The target is Zgc:123215, related, from Sarcocystidae, possibly just one domain of it.

Target sequence: MAKDAAAGDEKKRRNGRKKKDPNAPRRALSAFMFFAKEKRTEIVAAHPELKSQMTKVGKMVGEAWGKLTPEERKPFEEKAAQDKARYLTEKQEFEQKH

Starting antibody Fv, with the heavy and light chains each numbered sequentially: VH: EVQLQQSGAELVKPGASVKLSCTSSGFTFDDQLLQWVKQRPEEGLEWIGRIDDWDGDTKYDPKFQGKATITVDTSSNTAYLQLNSLTSEDTALYYCTRGLWFKGVLFDYWGQGTLVTVSA VL: DIQMTQSPASLSASVGETVTITCRASGNIDGFLSWFQQKQGKSPQLLVYSASTLADGVPSRFSGSGSGTQYSLKINSLQPEDFGTYYCQHLGDEPWTFGGGTKLEIK

This is the structural model for those sequences.
């Protein structure tokens, strides 16, 4: 396709624009995002009534993340590293087909 | 990099239904909340409802029960708002907006709005 | 359901002035309140979330405060680009209702 000659400003320069090719790979998730998904599942399973209070759940997740030790964070950091590797591979393949 | 693109303006007759779309890029659906917001001409913002991309759970303002249906298609990163039994009171600009549910539920990304005009 | 009462409905001010807009909730929302700015013909933009946290890129002349049922947005030293309409939205127990809005006009 036409390359991004982009000097970048209104198209996809950094603001995106319509250069969100549906074939572009999904972005990598952070360690916190992996933790948040797991912790949300745990909280809602224990307290189903909190489904109508998702703002409170979000606060609870953030507080729980802040209390983790470095060792407790490692499994989530490993998931994030694996997802980053997935993203970089897919991004490289996507860019080569362009 | 995060963008919300909404479908084009709609001109519809009373009694019809319309389905508006909101397509996301730059993030996944399973960590976001999406809400739809109505704004009639020269009026304020009204909350229609929200959908949780995680499990499809929805909540609506009571005024929109039976009027609005919110769905998502995670394979296309698209959320939908269906409005039924349209009347002139449904003539409005409709926004989708998304945000991370675990950072205090901030709605920092807004679509450009879709104008729905209900005309006899 | 929690209703938001926003005041004033409209406000005229000059560049350089400081203004305060308030929202009162009919029940406790535990600081789960956002403020938005909407300029004529544009989508709303997030200014403040969680009552007092500025969104990325928002100038420090904006500040939010409050707890329980009473919340305020303060704009110090108004600039020409600050004129528009401001809304609060509570994000406590659903439904997540908006305040009625405050139209801020140049005097």
């Amino acid at each position: 396709m036409a390359k991004d000659a982009a000097a970048g400003d209104e198209k996809k320069r950094r603001n995106g624009r319509k250069k969100k090719d549906p074939n572009a790979p999904r972005r990598a998730l952070s360690a916190f995002m992996f933790f948040a998904k797991e912790k949300r599942t745990e909280i809602v399973a224990a307290h189903p009534e909190l489904k109508s209070q998702m703002t409170k759940v979000g606060k609870m997740v953030g507080e729980a993340w802040g209390k983790l030790t470095p060792e407790e964070r490692k499994p989530f950091e490993e998931k994030a590293a694996q997802d980053k590797a997935r993203y970089l591979t897919e991004k490289q393949e996507f860019e080569q087909k362009h | 990099e995060v963008q919300l693109q909404q479908s084009g303006a709609e001109l519809v007759k009373p009694g019809a239904s319309v389905k508006l779309s909101c397509t996301s890029s730059g993030f996944t659906f399973d960590d976001q909340l999406l809400q739809w917001v109505k704004q009639r001409p020269e009026e304020g913002l009204e909350w229609i409802g929200r959908i949780d991309d995680w499990d499809g759970d929805t909540k609506y303002d009571p005024k929109f029960q039976g009027k609005a249906t919110i769905t998502v298609d995670t394979s296309s990163n698209t959320a939908y708002l269906q409005l039924n039994s349209l009347t002139s009171e449904d003539t409005a600009l409709y926004y989708c907006t998304r945000g991370l549910w675990f950072k205090g539920v901030l709605f920092d990304y807004w679509g450009q709005g879709t104008l729905v005009t209900v005309s006899a | 359901d929690i209703q938001m009462t926003q005041s004033p409905a409209s406000l005229s001010a000059s560049v350089g002035e400081t203004v305060t807009i308030t929202c009162r909730a009919s029940g406790n929302i535990d600081g789960f309140l956002s403020w938005f700015q909407q300029k004529q013909g544009k989508s709303p933009q997030l200014l403040v979330y969680s009552a007092s946290t500025l969104a990325d890129g928002v100038p420090s002349r904006f500040s939010g405060s409050g707890s329980g049922t009473q919340y305020s947005l303060k704009i110090n030293s108004l600039q020409p680009e600050d004129f528009g309409t401001y809304y609060c939205q509570h994000l406590g127990d659903e439904p997540w209702t908006f305040g009625g809005g405050t139209k801020l006009e140049i005097k």

All structures and outcomes here are computed, so a change in binding is a prediction and never a measurement.

Round 1. Once light F32H is introduced, the antibody is predicted to bind more weakly. F32, in CDR-L1, lies against target T55, K56 and K59, whereas the histidine variant cannot be placed reliably. Lysine has a long hydrocarbon stem, which probably suits a phenyl ring better than a smaller, more polar one. The start remains the working design.

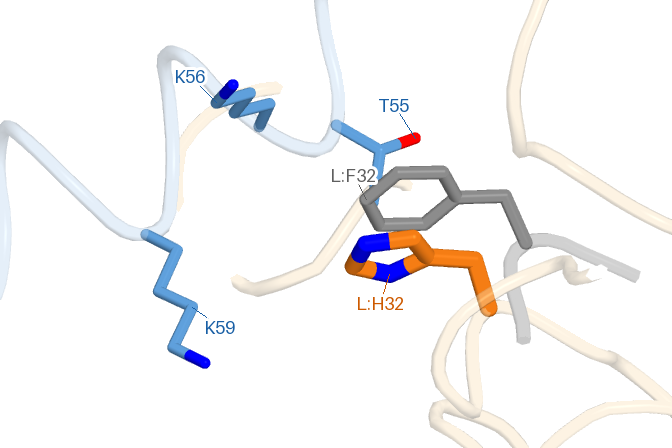
Light F32H beside target T55, K56 and K59, with the old side chain gray, the new one orange and target residues blue. Each close-up shows one of several predicted models, with close polar atoms joined by dashes; only those that persist from model to model count as bonds in the text.

Round 2. As a variant of the working design, heavy G26A, T28N and L33I together make a roughly equal binder in the model. Within CDR-H1, A26 grazes target R27, N28 rests on target R26, and I33 gives up leucine's faint contact with target M54. The pose moves, with heavy W54 trading target K37 for T41 and heavy W101 leaving M54. Gains and losses may cancel, and none of the mutations is kept.

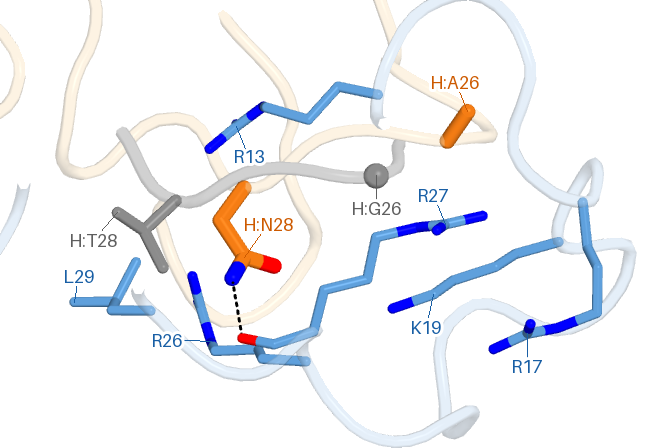
Heavy T28N and G26A near target R26 and R27.

Round 3. For heavy F27I with light F32L, the predicted verdict is a loss. The pair removes the rings lying on target R27 and on the T55, K56 and K59 patch, and no dependable pose emerges. Branched side chains may not replace those flat faces, though either mutation could be responsible.

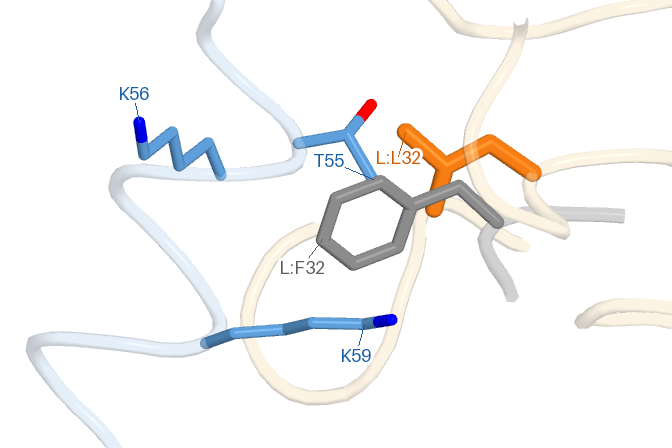
Light F32L with target T55, K56 and K59.

Round 4. In the computational screen, light F32Q is predicted to weaken binding. The ring's contacts with target T55, K56 and K59 give way to an uncertain placement. As with histidine, a polar group seems a poor substitute for a broad hydrophobic surface.

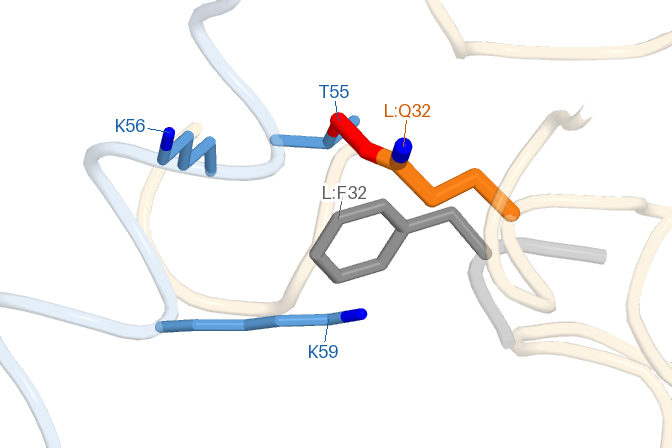
Light F32Q next to target T55, K56 and K59.

Round 5. Carrying heavy R50E with light F32N and G92D, the modelled complex appears far less stable than the working design. Heavy R50 had hydrogen bonded to the backbone of target K51, light F32 covered its usual patch, and light G92 brushed target S52. Adding acids might look attractive against so basic a target, but glutamate cannot donate hydrogen bonds as arginine does. With no trustworthy pose, the blame cannot be divided.

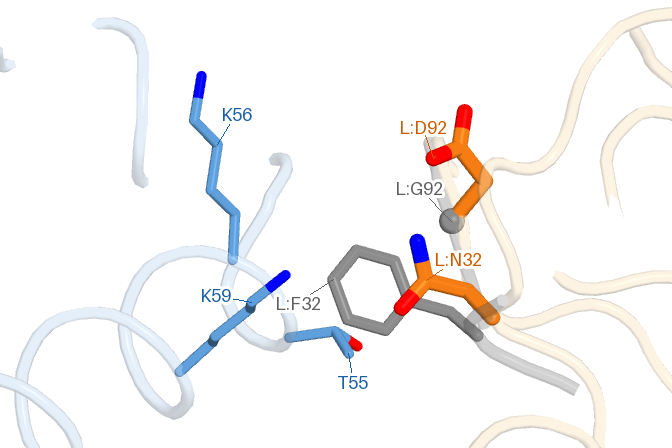
Light F32N and G92D laid onto the earlier pose, with target T55, K56 and K59.

Round 6. The binder bearing heavy L33I and D55Y is predicted to perform much like the working design. In a shifted pose, I33 sits more firmly on target M54. Y55, in CDR-H2, swaps a salt bridge with target K51 for packing on K37 and R40, which may be an even trade. The pair is set aside.

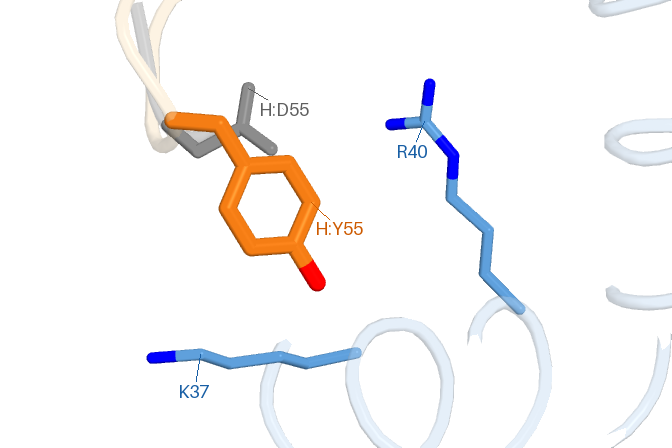
Heavy D55Y with target K37 and R40, the old binder laid onto the new pose.

Round 7. With heavy V105A and light F32L introduced, the antibody becomes a weaker binder in the prediction. Both original side chains press on target T55, and the variant has no convincing pose. Trimming both plausibly leaves that threonine poorly covered, although neither change is tested alone.

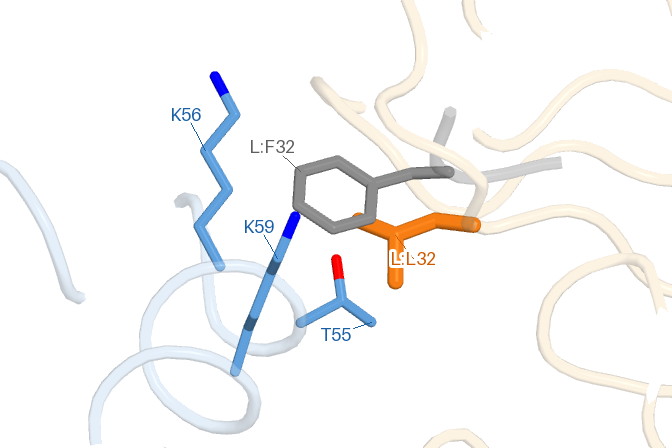
Light F32L alongside target T55, K56 and K59.

Round 8. As a variant of the working design, heavy L33P is expected to bind about equally well. The pose adjusts and proline nestles against target M54, which leucine only skimmed. The closer contact brings no clear benefit, so leucine stays.

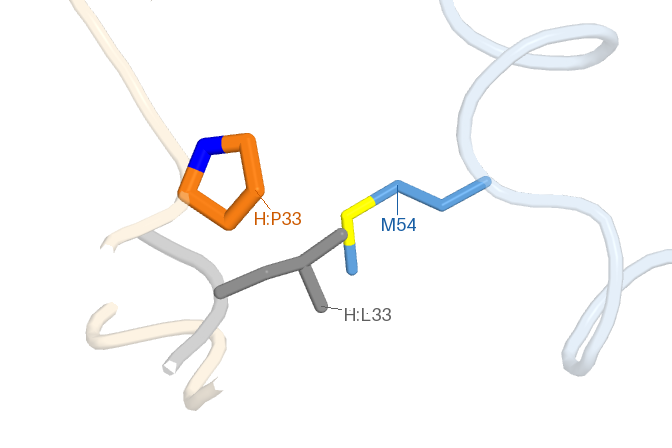
Heavy L33P beside target M54.

Round 9. For heavy F27Y, the computed verdict is neutral. Tyrosine lies on target R27 as phenylalanine did, despite some movement of the pose. The shared ring presumably does the work, and the mutation is not adopted.

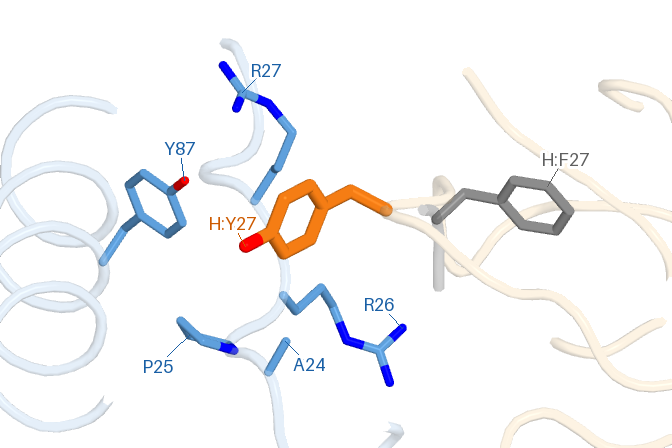
Heavy F27Y near target R26 and R27.

Round 10. In the screen, heavy G104L is predicted to strengthen binding. This CDR-H3 glycine hardly reached target T55, while leucine packs against it, and heavy V105 lets go of T55 as the pose shifts. A hydrophobic side chain where there was none probably covers this part of the helix better. G104L joins the working design.

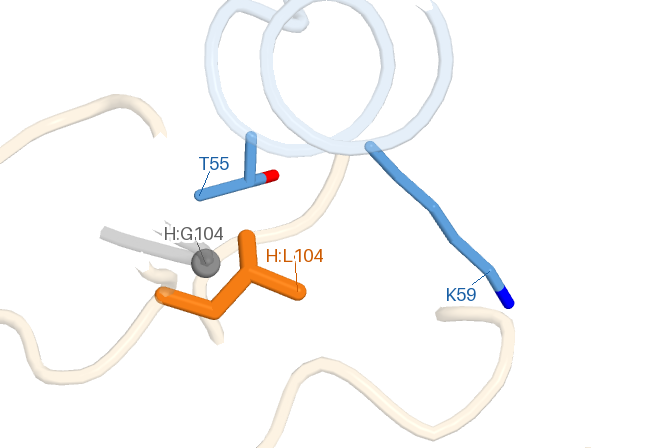
Heavy G104L with target T55 and K59.

Round 11. Carrying heavy F29V and D57E with light F32M, the complex appears less stable than the working design in the model. V29 brushes target L29 instead of R27, and E57 loses aspartate's salt bridge and packing with target K51. Light M32 holds target T55 and K59 but not K56. In the altered pose, heavy W101 also leaves target A36, and light D93 leaves S52 and Q53. The loss may be spread over several sites.

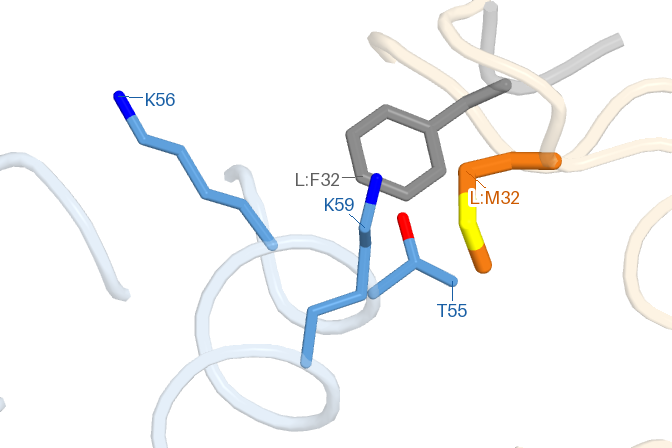
Light F32M against target T55, K56 and K59.

Round 12. The binder bearing light I29V and G92S performs, by prediction, like the working design. Light position 29 has no lasting target contact with either residue, and S92, like glycine, stays at the fringe of target S52 and T55. The pose moves and light D93 loses its hydrogen bond to S52, at no evident cost. Neither mutation is taken up.

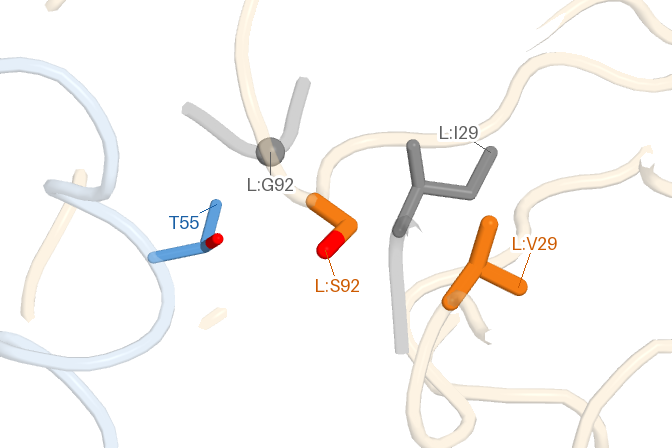
Light G92S and I29V, with target T55.

Round 13. Once heavy D31L and light L91D are introduced, the antibody is predicted to bind more tightly. Heavy D31 only grazed target M33, whereas leucine packs on M33 and K37, a sensible match for methionine and a lysine stem. Light D91, in CDR-L3, keeps the backbone hydrogen bond to target T55 and adds packing there.

The pose shifts too, bringing heavy D30 against target K37, heavy L104 against G58 and heavy L106 against T55, while heavy D55 loses a salt bridge with R40. Better packing plausibly explains the gain, but neither mutation can claim it alone. Both are carried forward.

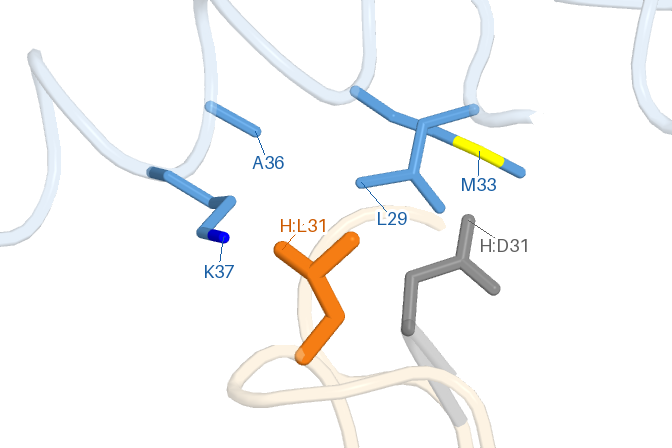
Heavy D31L among target L29, M33, A36 and K37.

Round 14. As a variant of the working design, heavy F29Y, W54F and L104A together give an equally effective binder in the model. Y29 settles on target R26, F54 keeps tryptophan's contact with target R40, and heavy D55 regains its salt bridge there. A104 gives up leucine's packing on target T55, G58 and K59. Either the gains compensate or leucine is not essential in this setting. The set is not kept.

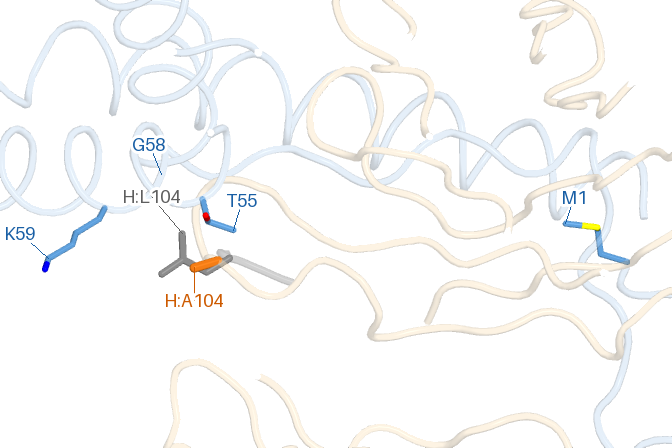
Heavy L104A with target T55, G58 and K59.

Round 15. For heavy F102L, the predicted verdict is a loss. This CDR-H3 phenylalanine sits on target F32, M33 and A36. Leucine keeps F32 and A36 and reaches V61, but loses M33, while heavy W101 comes off A36. A new contact between heavy K59 and target S52 does not rescue it. The hydrophobic patch seems to prefer the larger, flatter ring, so F102 stays.

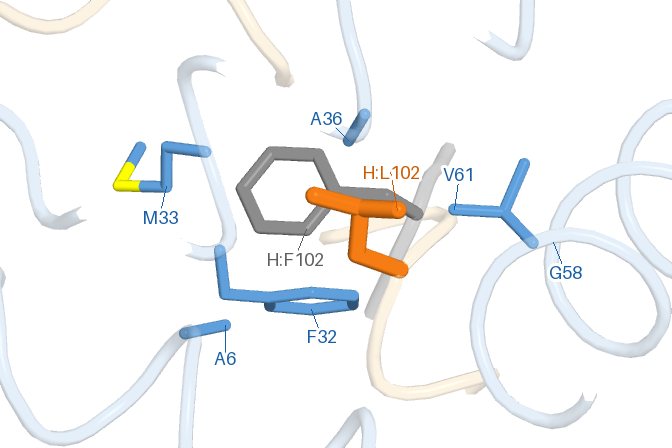
Heavy F102L among target F32, M33, A36 and V61.

Round 16. In the screen, light D91K is predicted to leave binding about unchanged. Lysine keeps both the packing and the backbone hydrogen bond with target T55, which suggests that charge matters little here. Elsewhere, heavy F29 gains target R27 and L29, while heavy D30 loses K37 and heavy L104 loses G58. D91 is retained.

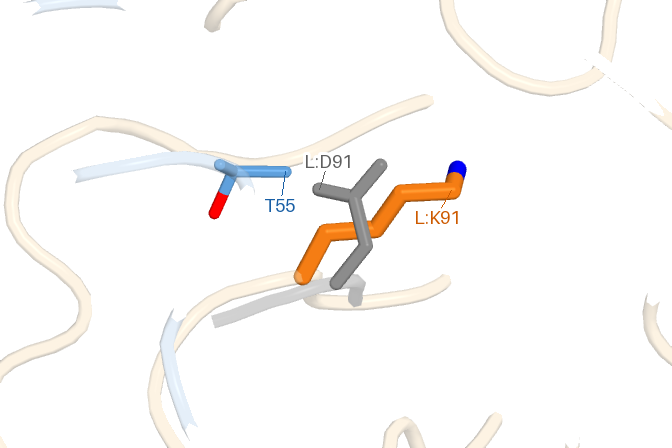
Light D91K next to target T55.

Round 17. Carrying heavy F29Y with light G92S and W96Y, the modelled complex appears more stable than the working design. Heavy Y29 packs on target R26, which phenylalanine only brushed. Light S92 remains marginal, light Y96 just reaches target S52, and heavy D30 loses its packing on K37. These small changes do not fully explain the gain. F29Y and G92S each appeared in neutral sets before, but that does not isolate W96Y. All three are kept.

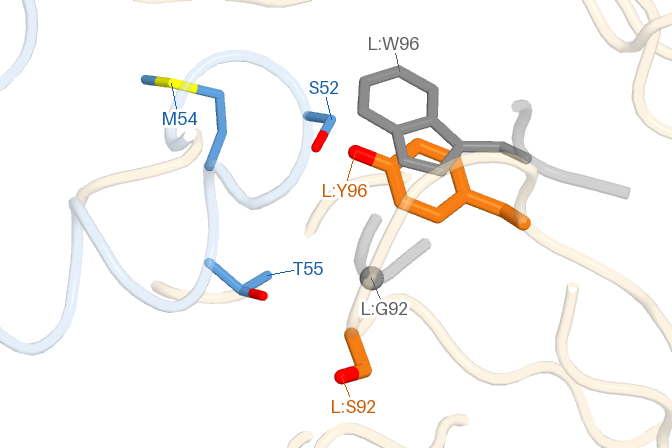
Light G92S and W96Y near target S52, M54 and T55.

This is the best design overall, with heavy F29Y, D31L and G104L and light L91D, G92S and W96Y. It is predicted to bind far better than the start, with moderate confidence in the modelled interface.

Final sequence: VH: EVQLQQSGAELVKPGASVKLSCTSSGFTYDLQLLQWVKQRPEEGLEWIGRIDDWDGDTKYDPKFQGKATITVDTSSNTAYLQLNSLTSEDTALYYCTRGLWFKLVLFDYWGQGTLVTVSA VL: DIQMTQSPASLSASVGETVTITCRASGNIDGFLSWFQQKQGKSPQLLVYSASTLADGVPSRFSGSGSGTQYSLKINSLQPEDFGTYYCQHDSDEPYTFGGGTKLEIK

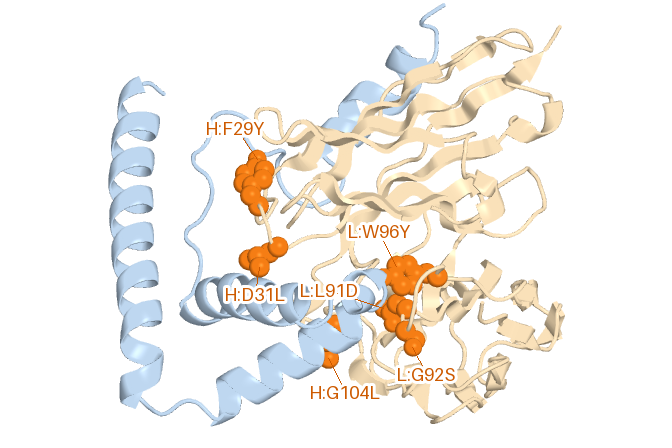
The final complex, with the target pale blue, the binder pale orange and the side chains that differ from the start as orange spheres.

The predictions favor large hydrophobic side chains on the target's helices. Heavy W101 spans target A36, R40, M54, V57, G58 and V61, though it was never varied, and heavy F102 covers target F32 and M33. Around target T55, they favor phenylalanine at light 32 and leucine over glycine at heavy 104. Light 91 bonds to T55 through its backbone and accepts either charge.

Around that core, the best model places heavy L31 on target M33 and K37, and aromatic heavy Y29 and W54 on target R26 and R40. Heavy D30 pairs with target K37, heavy D52, D55 and R50 engage K51, and light D93 and E94 hold Q53 and S52. Most of these are supported by the structure rather than by isolated mutations.

The predictions argue against replacing light F32, since every variant that did so fared worse, and against shrinking heavy F102 to leucine. They also give no reason to add acidic residues simply because the target is basic.